# Designing an antibody Fv against a cyanobacterial-group toxin

The target was a toxin from the Cyanobacteriota/Melainabacteria group: MSRLKFANTARKDLQQIHDFISEDNEVAAERVIDSLESRCRTLVDMPHVGRKRDELAPGLRSVTQGNYVILYISTASGVFIVRVLHSKMDIENIPLFDS

The starting heavy and light variable domains, each numbered sequentially, were: VH: QVQLQQSGAELVKPGASVKLSCKASGYTFTSFAMYWVKQRPGQGLEWIGEINPKDGKTNFNEKFKSKATLTVDKSSSTAYMQLSSLTSEDSAVYYCTRGFVFYYWGQGTLVTVSA VL: DIQMTQSPASLSVSVGETVTITCRASENIDDEIAWYQQKQGKSPQLLVYAAEYVIDGVPSRFSGSGSGTQYSLKINSLQSEDFGSYYCQHLYSSPYTFGGGTKLEIK

Predicted starting complex, target first:
């Protein structure tokens, strides 16, 4: 059965996105997070839809949702979300597994 | 294509310092963190720390924080690790490896600390 | 810090046998584990990350599995080129500690 999992850093990314937006608009923050999570759930059904990003890491793919880029891999058991970053951010300079 | 070329073996005396290099090629140097790993002879691997080459920020395993200093030279695409106050415990092979996951590794530099 | 307890420390096996190496994390690492092969005198080589993502070019006889705190690397039908040392590593949080290693020797 295919599963959706989030790396520790991806969970932190989503929290930071929520916190940033909610300073001005809590309803907007919840809508953005819901849209990002919904986008991630669609990847379970179509895991190869994302652009290949092997230059970042073997097997990595990306999709966009609004102003955000979702970095993920597809595994035999499902989809593993590695990061969720703002599209204006230089994603290549952010360590993938930083705490 | 992507290559991490490390400096040659070092034979050094206790109390001295040594500076190891890791020259990167085949990718944009400032786009990936560089990590350092220690392996004592016949023993396992220890994560030392990392440096973000864009801004020079570092993060260390607390065990190595006072032992190792990490720097980069963007113009030569080279990362450096300086080991200070060497003891026999520092005799090891030291690897650099490029972040995200640890897929690309240097060939290792042997450091031997001997009186 | 998260400790990785790897077992066995060494294993003597024949070509064609199936081998399972295990790592137990001291706390949940949510599949953020990698497996490496190291031949004597060489750098480690990544085999598997994210618990079960096998790197392109790694033979299909290698597989990773597990969840939570318990993870395994399995080698089906061992070949002569598979002898060497194997390490797990968690990538969950700094410091990114390694297991103690498993030396795989020909019997």
């Amino acid at each position: 059965m295919s599963r959706l999992k989030f790396a520790n850093t991806a969970r932190k990314d989503l929290q930071q996105i929520h916190d940033f937006i909610s300073e001005d608009n809590e309803v907007a923050a919840e809508r953005v997070i819901d849209s990002l999570e919904s986008r991630c759930r669609t990847l379970v059904d179509m895991p190869h839809v994302g652009r290949k990003r092997d230059e970042l890491a073997p097997g990595l793919r990306s999709v966009t949702q609004g102003n955000y880029v979702i970095l993920y891999i597809s595994t035999a058991s499902g989809v593993f979300i590695v990061r969720v970053l703002h599209s204006k951010m230089d994603i290549e300079n952010i360590p993938l597994f930083d705490s | 294509q992507v290559q991490l070329q490390q400096s040659g073996a070092e034979l050094v005396k206790p109390g001295a310092s040594v500076k190891l290099s890791c020259k990167a090629s085949g990718y944009t140097f400032t786009s990936f963190a560089m990590y350092w790993v220690k392996q004592r002879p016949g023993q396992g691997l220890e994560w030392i720390g990392e440096i973000n080459p864009k801004d020079g920020k570092t993060n260390f395993n607390e065990k190595f924080k006072s032992k190792a200093t990490l720097t980069v030279d963007k113009s030569s695409s080279t990362a450096y690790m300086q080991l200070s106050s060497l003891t026999s415990e520092d005799s090891a092979v030291y690897y650099c490896t490029r972040g995200f996951v640890f897929y690309y590794w240097g060939q290792g530099t042997l450091v031997t600390v001997s009186a | 810090d998260i400790q990785m307890t790897q077992s066995p420390a060494s294993l003597s096996v024949s070509v064609g046998e199936t081998v399972t190496i295990t790592c137990r994390a001291s706390e949940n690492i949510d599949d953020e584990i990698a497996w490496y092969q190291q031949k004597q005198g060489k750098s480690p080589q990544l085999l598997v990350y994210a618990a079960e993502y096998v790197i392109d070019g790694v033979p299909s006889r290698f597989s990773g599995s597990g969840s939570g705190t318990q993870y395994s690397l399995k080698i089906n039908s061992l070949q002569s080129e598979d002898f060497g040392s194997y390490y797990c590593q968690h990538l969950y949080s700094s410091p990114y500690t390694f297991g103690g290693g498993t030396k795989l020797e020909i019997k």

All structures and binding outcomes here came from computation, and none was measured.

Variant 1 combined heavy Y35D, heavy V101P and light E52D. Heavy Tyr35 had grazed target Pro95, heavy Val101 had rested on target Phe97, and light Glu52 had hydrogen-bonded to target Thr75 and Ser77. Introducing these replacements left predicted affinity about unchanged, so the starting design remained the template. Heavy Asp35 made no lasting contact, and heavy Pro101 lay against target Pro58. Light Asp52 kept the hydrogen bonds, suggesting that a shorter acid could serve this loop too.

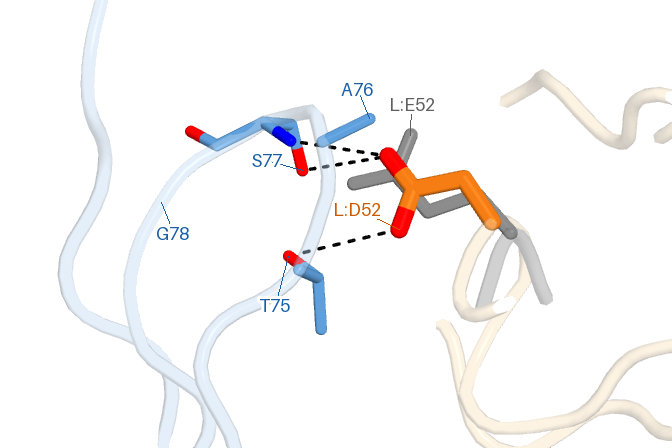
Light E52D beside target Thr75, Ala76 and Ser77, with the old side chain gray, the new one orange and target residues blue. Only one of the repeated predictions is pictured each time, with dashes for its possible hydrogen bonds; only those that persist from model to model count as bonds in the text.

Variant 2 paired light E52D with heavy F100T in CDR-H3, where phenylalanine had packed against target Leu60, Val82 and Leu96. Judged against the template, its modelled hold was neither firmer nor looser, and it was set aside. Heavy Thr100 still touched target Leu96 and hydrogen-bonded to the backbone of target Leu56, perhaps offsetting the lost hydrophobic contact.

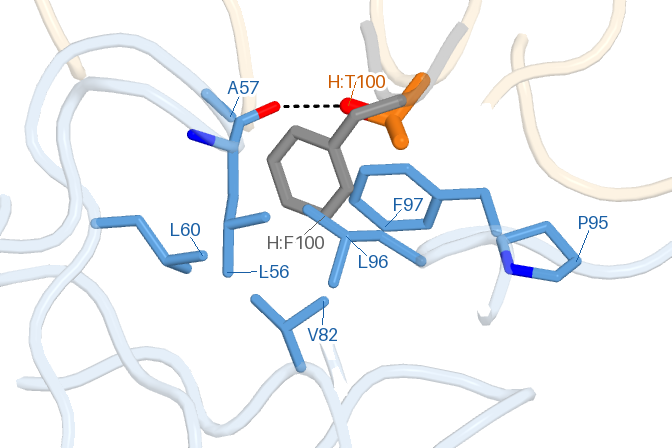
Heavy F100T among target Leu56, Leu60, Val82 and Leu96.

Variant 3 made two conservative replacements, heavy T30S and light D30E. The threonine had brushed target Asn93, and the aspartate had formed a salt bridge with target Arg11. The computed outcome was essentially no change, and the template stayed. Both contacts survived, so the arginine appeared to accept either length of acid.

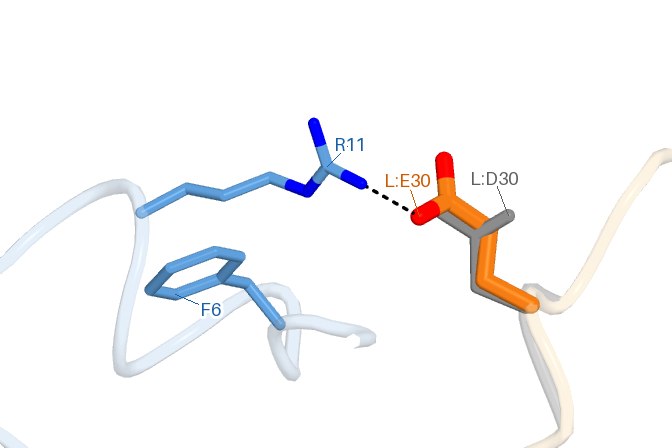
Light D30E near target Phe6 and Arg11.

Variant 4 carried heavy A33F and light Y49D. Heavy Ala33 had lightly touched target Pro95, while light Tyr49, a framework residue, had packed on target Ile73 and hydrogen-bonded to the backbone of target Pro58. A large loss of predicted affinity followed, and both were dropped. The complex could not be modelled reliably. A charge beside a hydrophobic patch, or a bulky ring replacing alanine, might have been responsible.

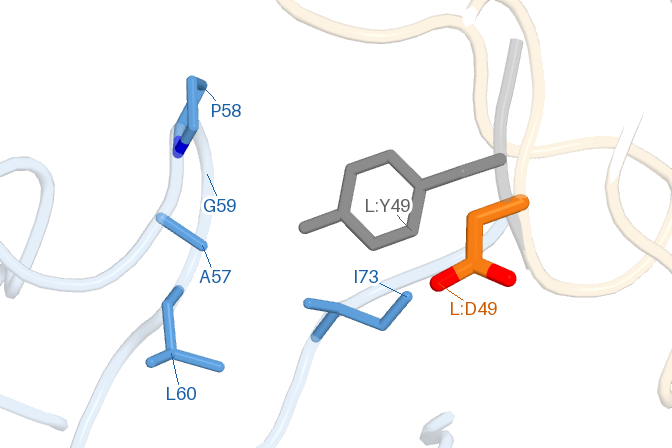
Light Y49D near target Pro58, Leu60 and Ile73.

Variant 5 revisited heavy Y35D and light E52D, adding light Y49W at the tyrosine that contacted target Pro58 and Ile73. Introducing the three increased predicted affinity, making this the new template. Light Trp49 preserved the tyrosine's contacts and also reached target Ala57, while light Asp31 gained a salt bridge to target Arg3. The broader ring may have helped, but variant 1 also differed at heavy 101, so tryptophan's contribution was not isolated.

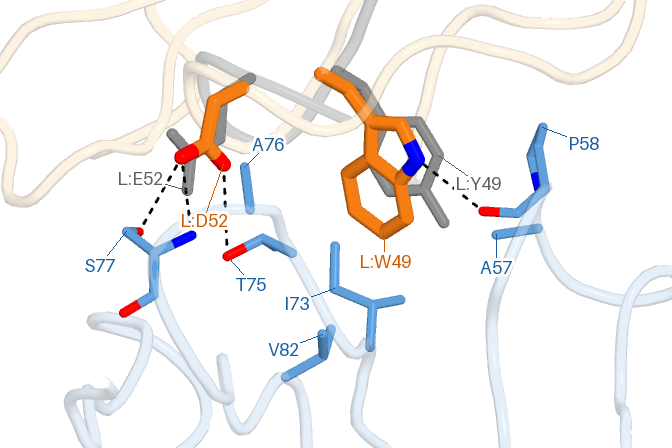
Light Y49W and E52D with target Ala57, Pro58, Ile73, Thr75 and Ser77.

Variant 6 changed CDR-H1 with heavy Y27L and S31A. Heavy Tyr27 had made no persistent target contact, whereas heavy Ser31 had hydrogen-bonded to the backbone of target Asn93. Compared with the template, the modelled hold was looser, and neither was kept. Heavy Ala31 met target Glu92 through packing and a backbone hydrogen bond, and heavy Leu27 stayed off the target. Losing the serine hydroxyl was one plausible cause, and altered support for the loop another.

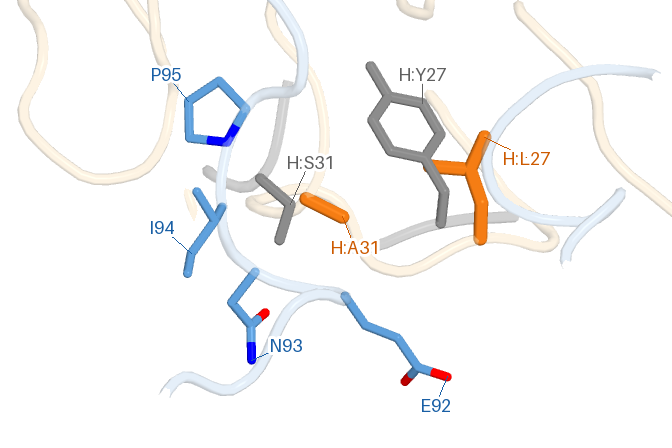
Heavy S31A and Y27L, shown with target Glu92 and Asn93.

Variant 7 joined heavy F100T to light V54L. In this template heavy Phe100 had lain against target Ala57 and Val82, and light Val54 had made no regular contact. The predicted outcome was an improvement, and both entered the template. Heavy Thr100 packed on target Leu96 and Phe97, heavy Ser31 hydrogen-bonded to target Glu92, and heavy Lys54 touched target Asn93. Light Leu54 remained off the target. Since F100T had been part of a neutral pair in variant 2, any benefit probably depended on its surroundings.

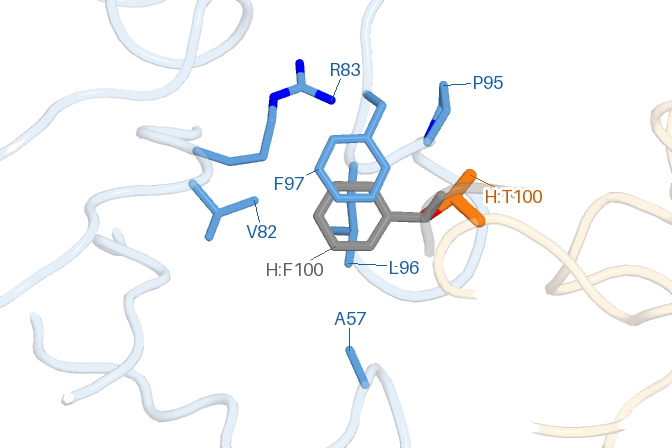
Heavy F100T with target Ala57, Val82, Leu96 and Phe97.

Variant 8 carried light D30L, I55Y and S94K. Light Asp30 had paired with target Arg11, light Ile55 had packed on target Pro58, and light Ser94 had contacted the backbone of target Asp98 and rested on target Ser99. Predicted affinity fell steeply, and the template was retained. Light Leu30 could only lean on the arginine, light Tyr55 stayed on the proline, and light Lys94 formed a salt bridge with target Asp98. Giving up the Arg11 charge pair may have cost more than the new one supplied, though heavy Val101 also lost contacts.

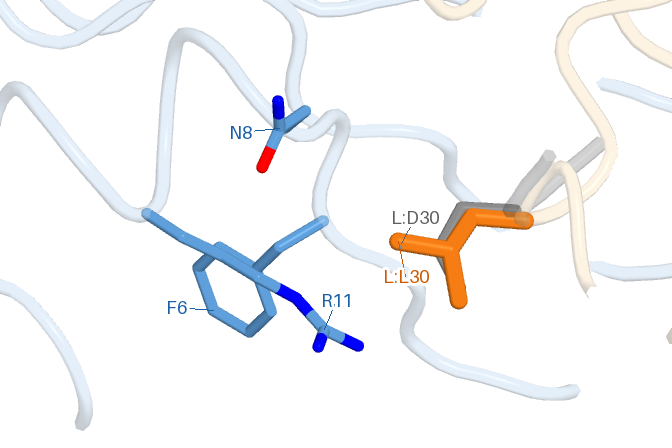
Light D30L near target Asn8 and Arg11.

Variant 9 combined light W49Y and I55V. The tryptophan had touched target Ala57, Pro58, Ile73 and Phe97, and the isoleucine had rested on target Pro58. Introducing them sharply decreased predicted affinity, so they were discarded. Light Tyr49 held target Pro58 and Ile73 but missed the other two, and light Val55 fell out of contact. Light Glu32 also slipped off target Ala7 and Phe80. Shrinking both side chains together may have loosened the packing in this template.

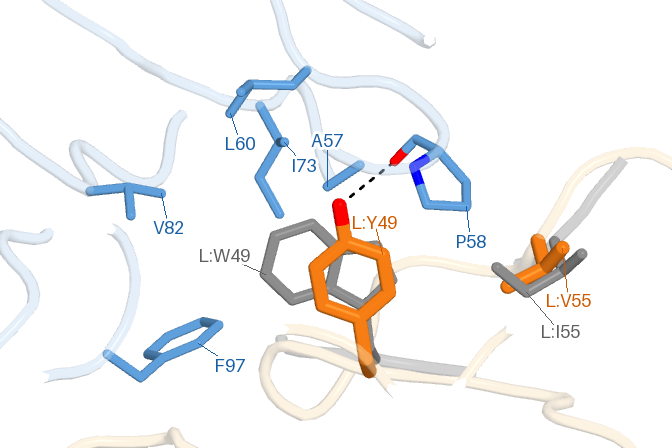
Light W49Y and I55V around target Ala57, Pro58, Ile73 and Phe97.

Variant 10 made the light replacements D52V, Y53L and S94N. Light Asp52 had hydrogen-bonded to target Thr75 and Ser77, light Tyr53 had covered target Pro58, Gly59, Ile73 and Thr75, and light Ser94 had met target Asp98 and Ser99. Against the template, the computed hold was far looser, and nothing was carried forward. No dependable binding arrangement emerged. Valine cannot make aspartate's side-chain hydrogen bonds and leucine lacks tyrosine's flat face, so CDR-L2 may have lost its grip.

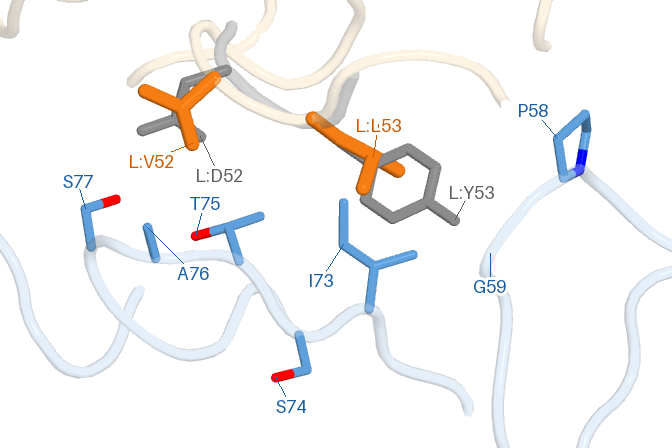
Light Y53L and D52V beside target Pro58, Gly59, Ile73, Thr75 and Ser77.

Variant 11 tried light W49Y again, at the ring contacting target Ala57, Pro58, Ile73 and Phe97, now with light Y96N. Light Tyr96 had hydrogen-bonded to the backbone of target Asp98. The result was a predicted improvement, and this became the template. Light Tyr49 reached target Phe97 this time, and light Asn96 kept the backbone bond while touching target Ser99. Heavy Glu50 and Asn59 gained hydrogen bonds to that serine, as did heavy Asn52 to target Asn93. The smaller residue at light 96 may have let the target's C-terminal tail settle between the chains.

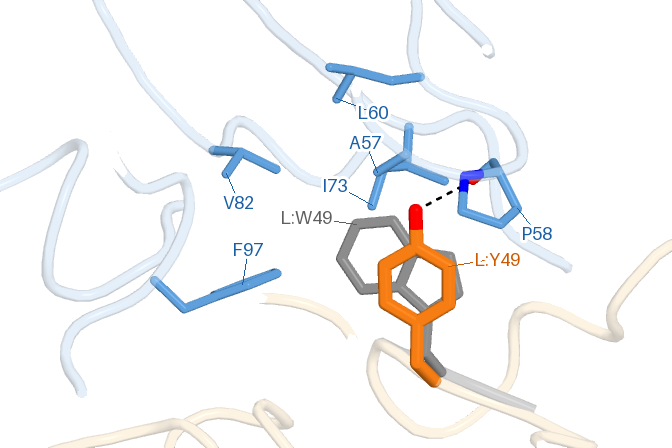
Light W49Y with target Ala57, Pro58, Ile73 and Phe97.

Variant 12 paired heavy K54H with light Y49F. The lysine had formed a salt bridge with target Asp90 and touched target Asn93, while the tyrosine had packed on target Pro58, Ile73 and Phe97 and bonded to the proline's backbone. Predicted affinity dropped a long way, leaving the template in place. Heavy His54 only skimmed target Asn93, whose bonds to heavy Thr30 and Asn52 vanished. Light Phe49, lacking the hydroxyl, lost target Pro58. Either missing polar anchor could have explained the decline.

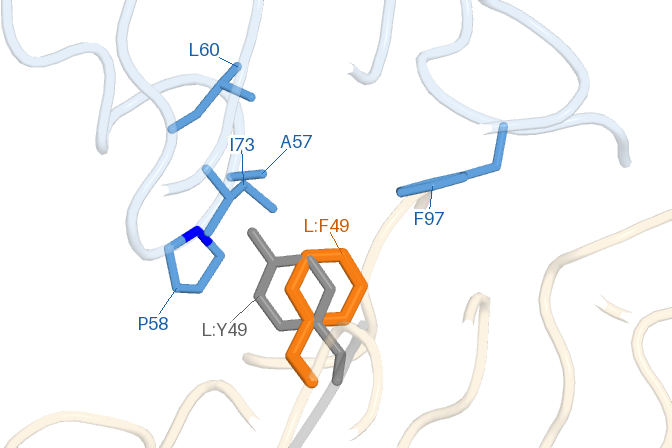
Light Y49F near target Pro58, Ile73 and Phe97.

Variant 13 carried heavy T100F, light D31A and light N96Y. Heavy Thr100 had touched target Pro95 and bonded to the backbone of target Leu96. Light Asp31 had paired with target Arg3 and Lys5, and light Asn96 had engaged target Asp98 and Ser99. Introducing these greatly decreased predicted affinity, and none was adopted. Heavy Phe100 packed widely, including on target Leu56 and Leu60, but both backbone hydrogen bonds were lost, and light Ala31 could form no salt bridges. Extra hydrophobic contact apparently failed to compensate.

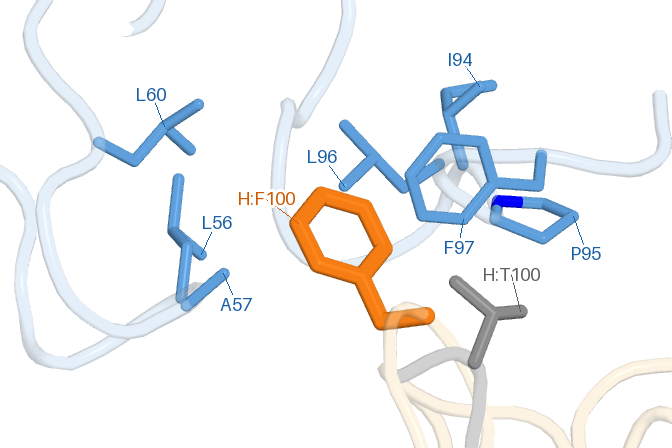
Heavy T100F among target Leu56, Leu60, Pro95 and Leu96.

Variant 14 combined heavy A33N, light I33L and light I55V. Only light Ile55 had made steady contact, with target Pro58. Judged against the template, the modelled hold was about the same, so the template stood. Heavy Asn33 grazed target Pro95, light Leu33 stayed clear, and light Val55 kept faint contact with target Pro58. Valine thus seemed tolerable here, unlike in variant 9, a difference the contacts did not fully explain.

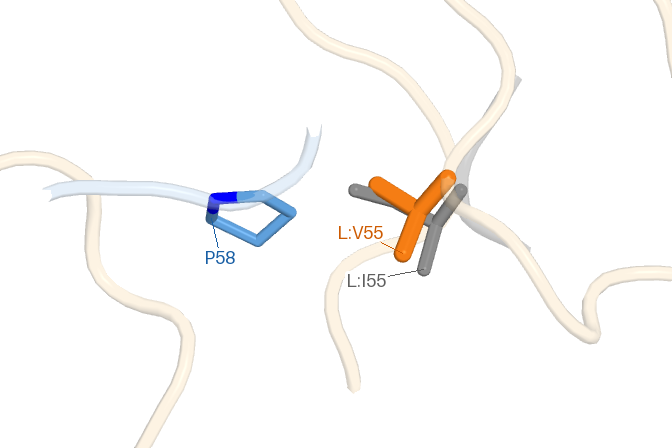
Light I55V beside target Pro58.

Variant 15 brought in light D52Y and S93F. The aspartate had hydrogen-bonded to target Thr75 and Ser77, and the serine had scarcely touched target Asp98. The computed outcome was a decline, and both were rejected. Light Tyr52 bonded to target Arg3 and merely packed against its former partners, while light Phe93 added little contact. That target loop seemed to prefer an acid's hydrogen bonds to a ring.

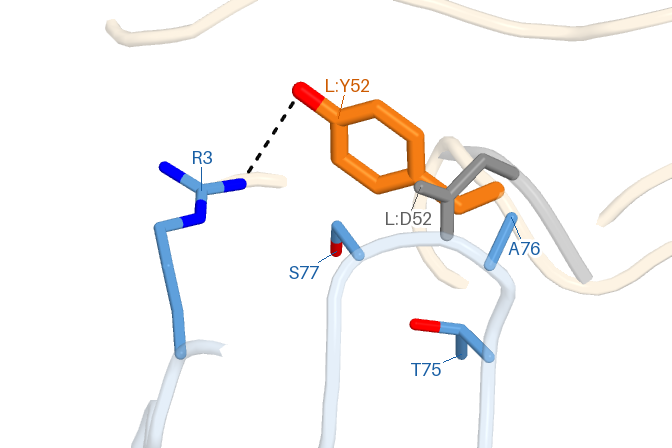
Light D52Y with target Arg3, Thr75 and Ser77.

Variant 16 made the heavy replacements D35Y, N52D and T100F. Heavy Asp35 had lacked stable contact, heavy Asn52 had bonded to target Asn93, and heavy Thr100 had held target Pro95 and the Leu96 backbone. A large predicted affinity loss resulted, and the template was kept. Heavy Tyr35 touched target Ser99, heavy Asp52 disengaged, and heavy Phe100 packed without a hydrogen bond. The salt bridge from heavy Lys54 to target Asp90 also disappeared. Added bulk and an acid near the acidic tail may have unsettled it.

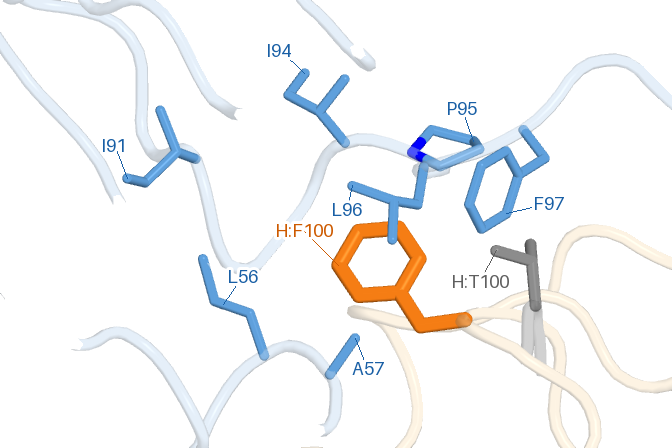
Heavy T100F near target Leu56, Ile94, Pro95 and Leu96.

The best design overall was variant 11, predicted to bind far better than the start. It carried heavy Y35D and F100T with light E52D, V54L and Y96N: VH: QVQLQQSGAELVKPGASVKLSCKASGYTFTSFAMDWVKQRPGQGLEWIGEINPKDGKTNFNEKFKSKATLTVDKSSSTAYMQLSSLTSEDSAVYYCTRGTVFYYWGQGTLVTVSA VL: DIQMTQSPASLSVSVGETVTITCRASENIDDEIAWYQQKQGKSPQLLVYAADYLIDGVPSRFSGSGSGTQYSLKINSLQSEDFGSYYCQHLYSSPNTFGGGTKLEIK

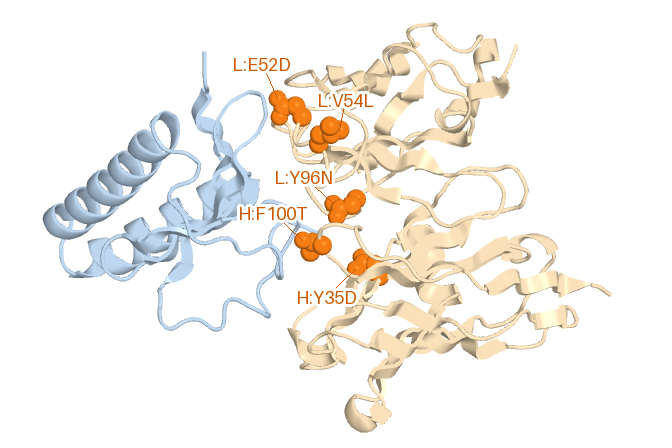
The final complex, with the target pale blue, the binder pale orange and side chains differing from the start as orange spheres.

For this target, the predictions favored acids at light 30 and 31, facing target Arg11, Arg3 and Lys5, and at light 52, facing target Thr75 and Ser77. The patch around target Pro58, Ile73 and Phe97 suited an aromatic hydrogen-bond donor at light 49, tyrosine or tryptophan, flanked by light Tyr53 and Ile55. Along the target's tail, they favored heavy Lys54 opposite Asp90 and compact polar partners: heavy Ser31 and Asn52 for target Glu92 and Asn93, heavy Thr100 for the target Leu96 backbone, and light Asn96 with heavy Glu50 and Asn59 for target Asp98 and Ser99.

The predictions argued against replacing those charged anchors with neutral residues, putting aspartate or phenylalanine at light 49, or restoring bulky rings beside the tail once its polar contacts had formed. Because replacements always came in groups, these preferences remained inferences from combinations.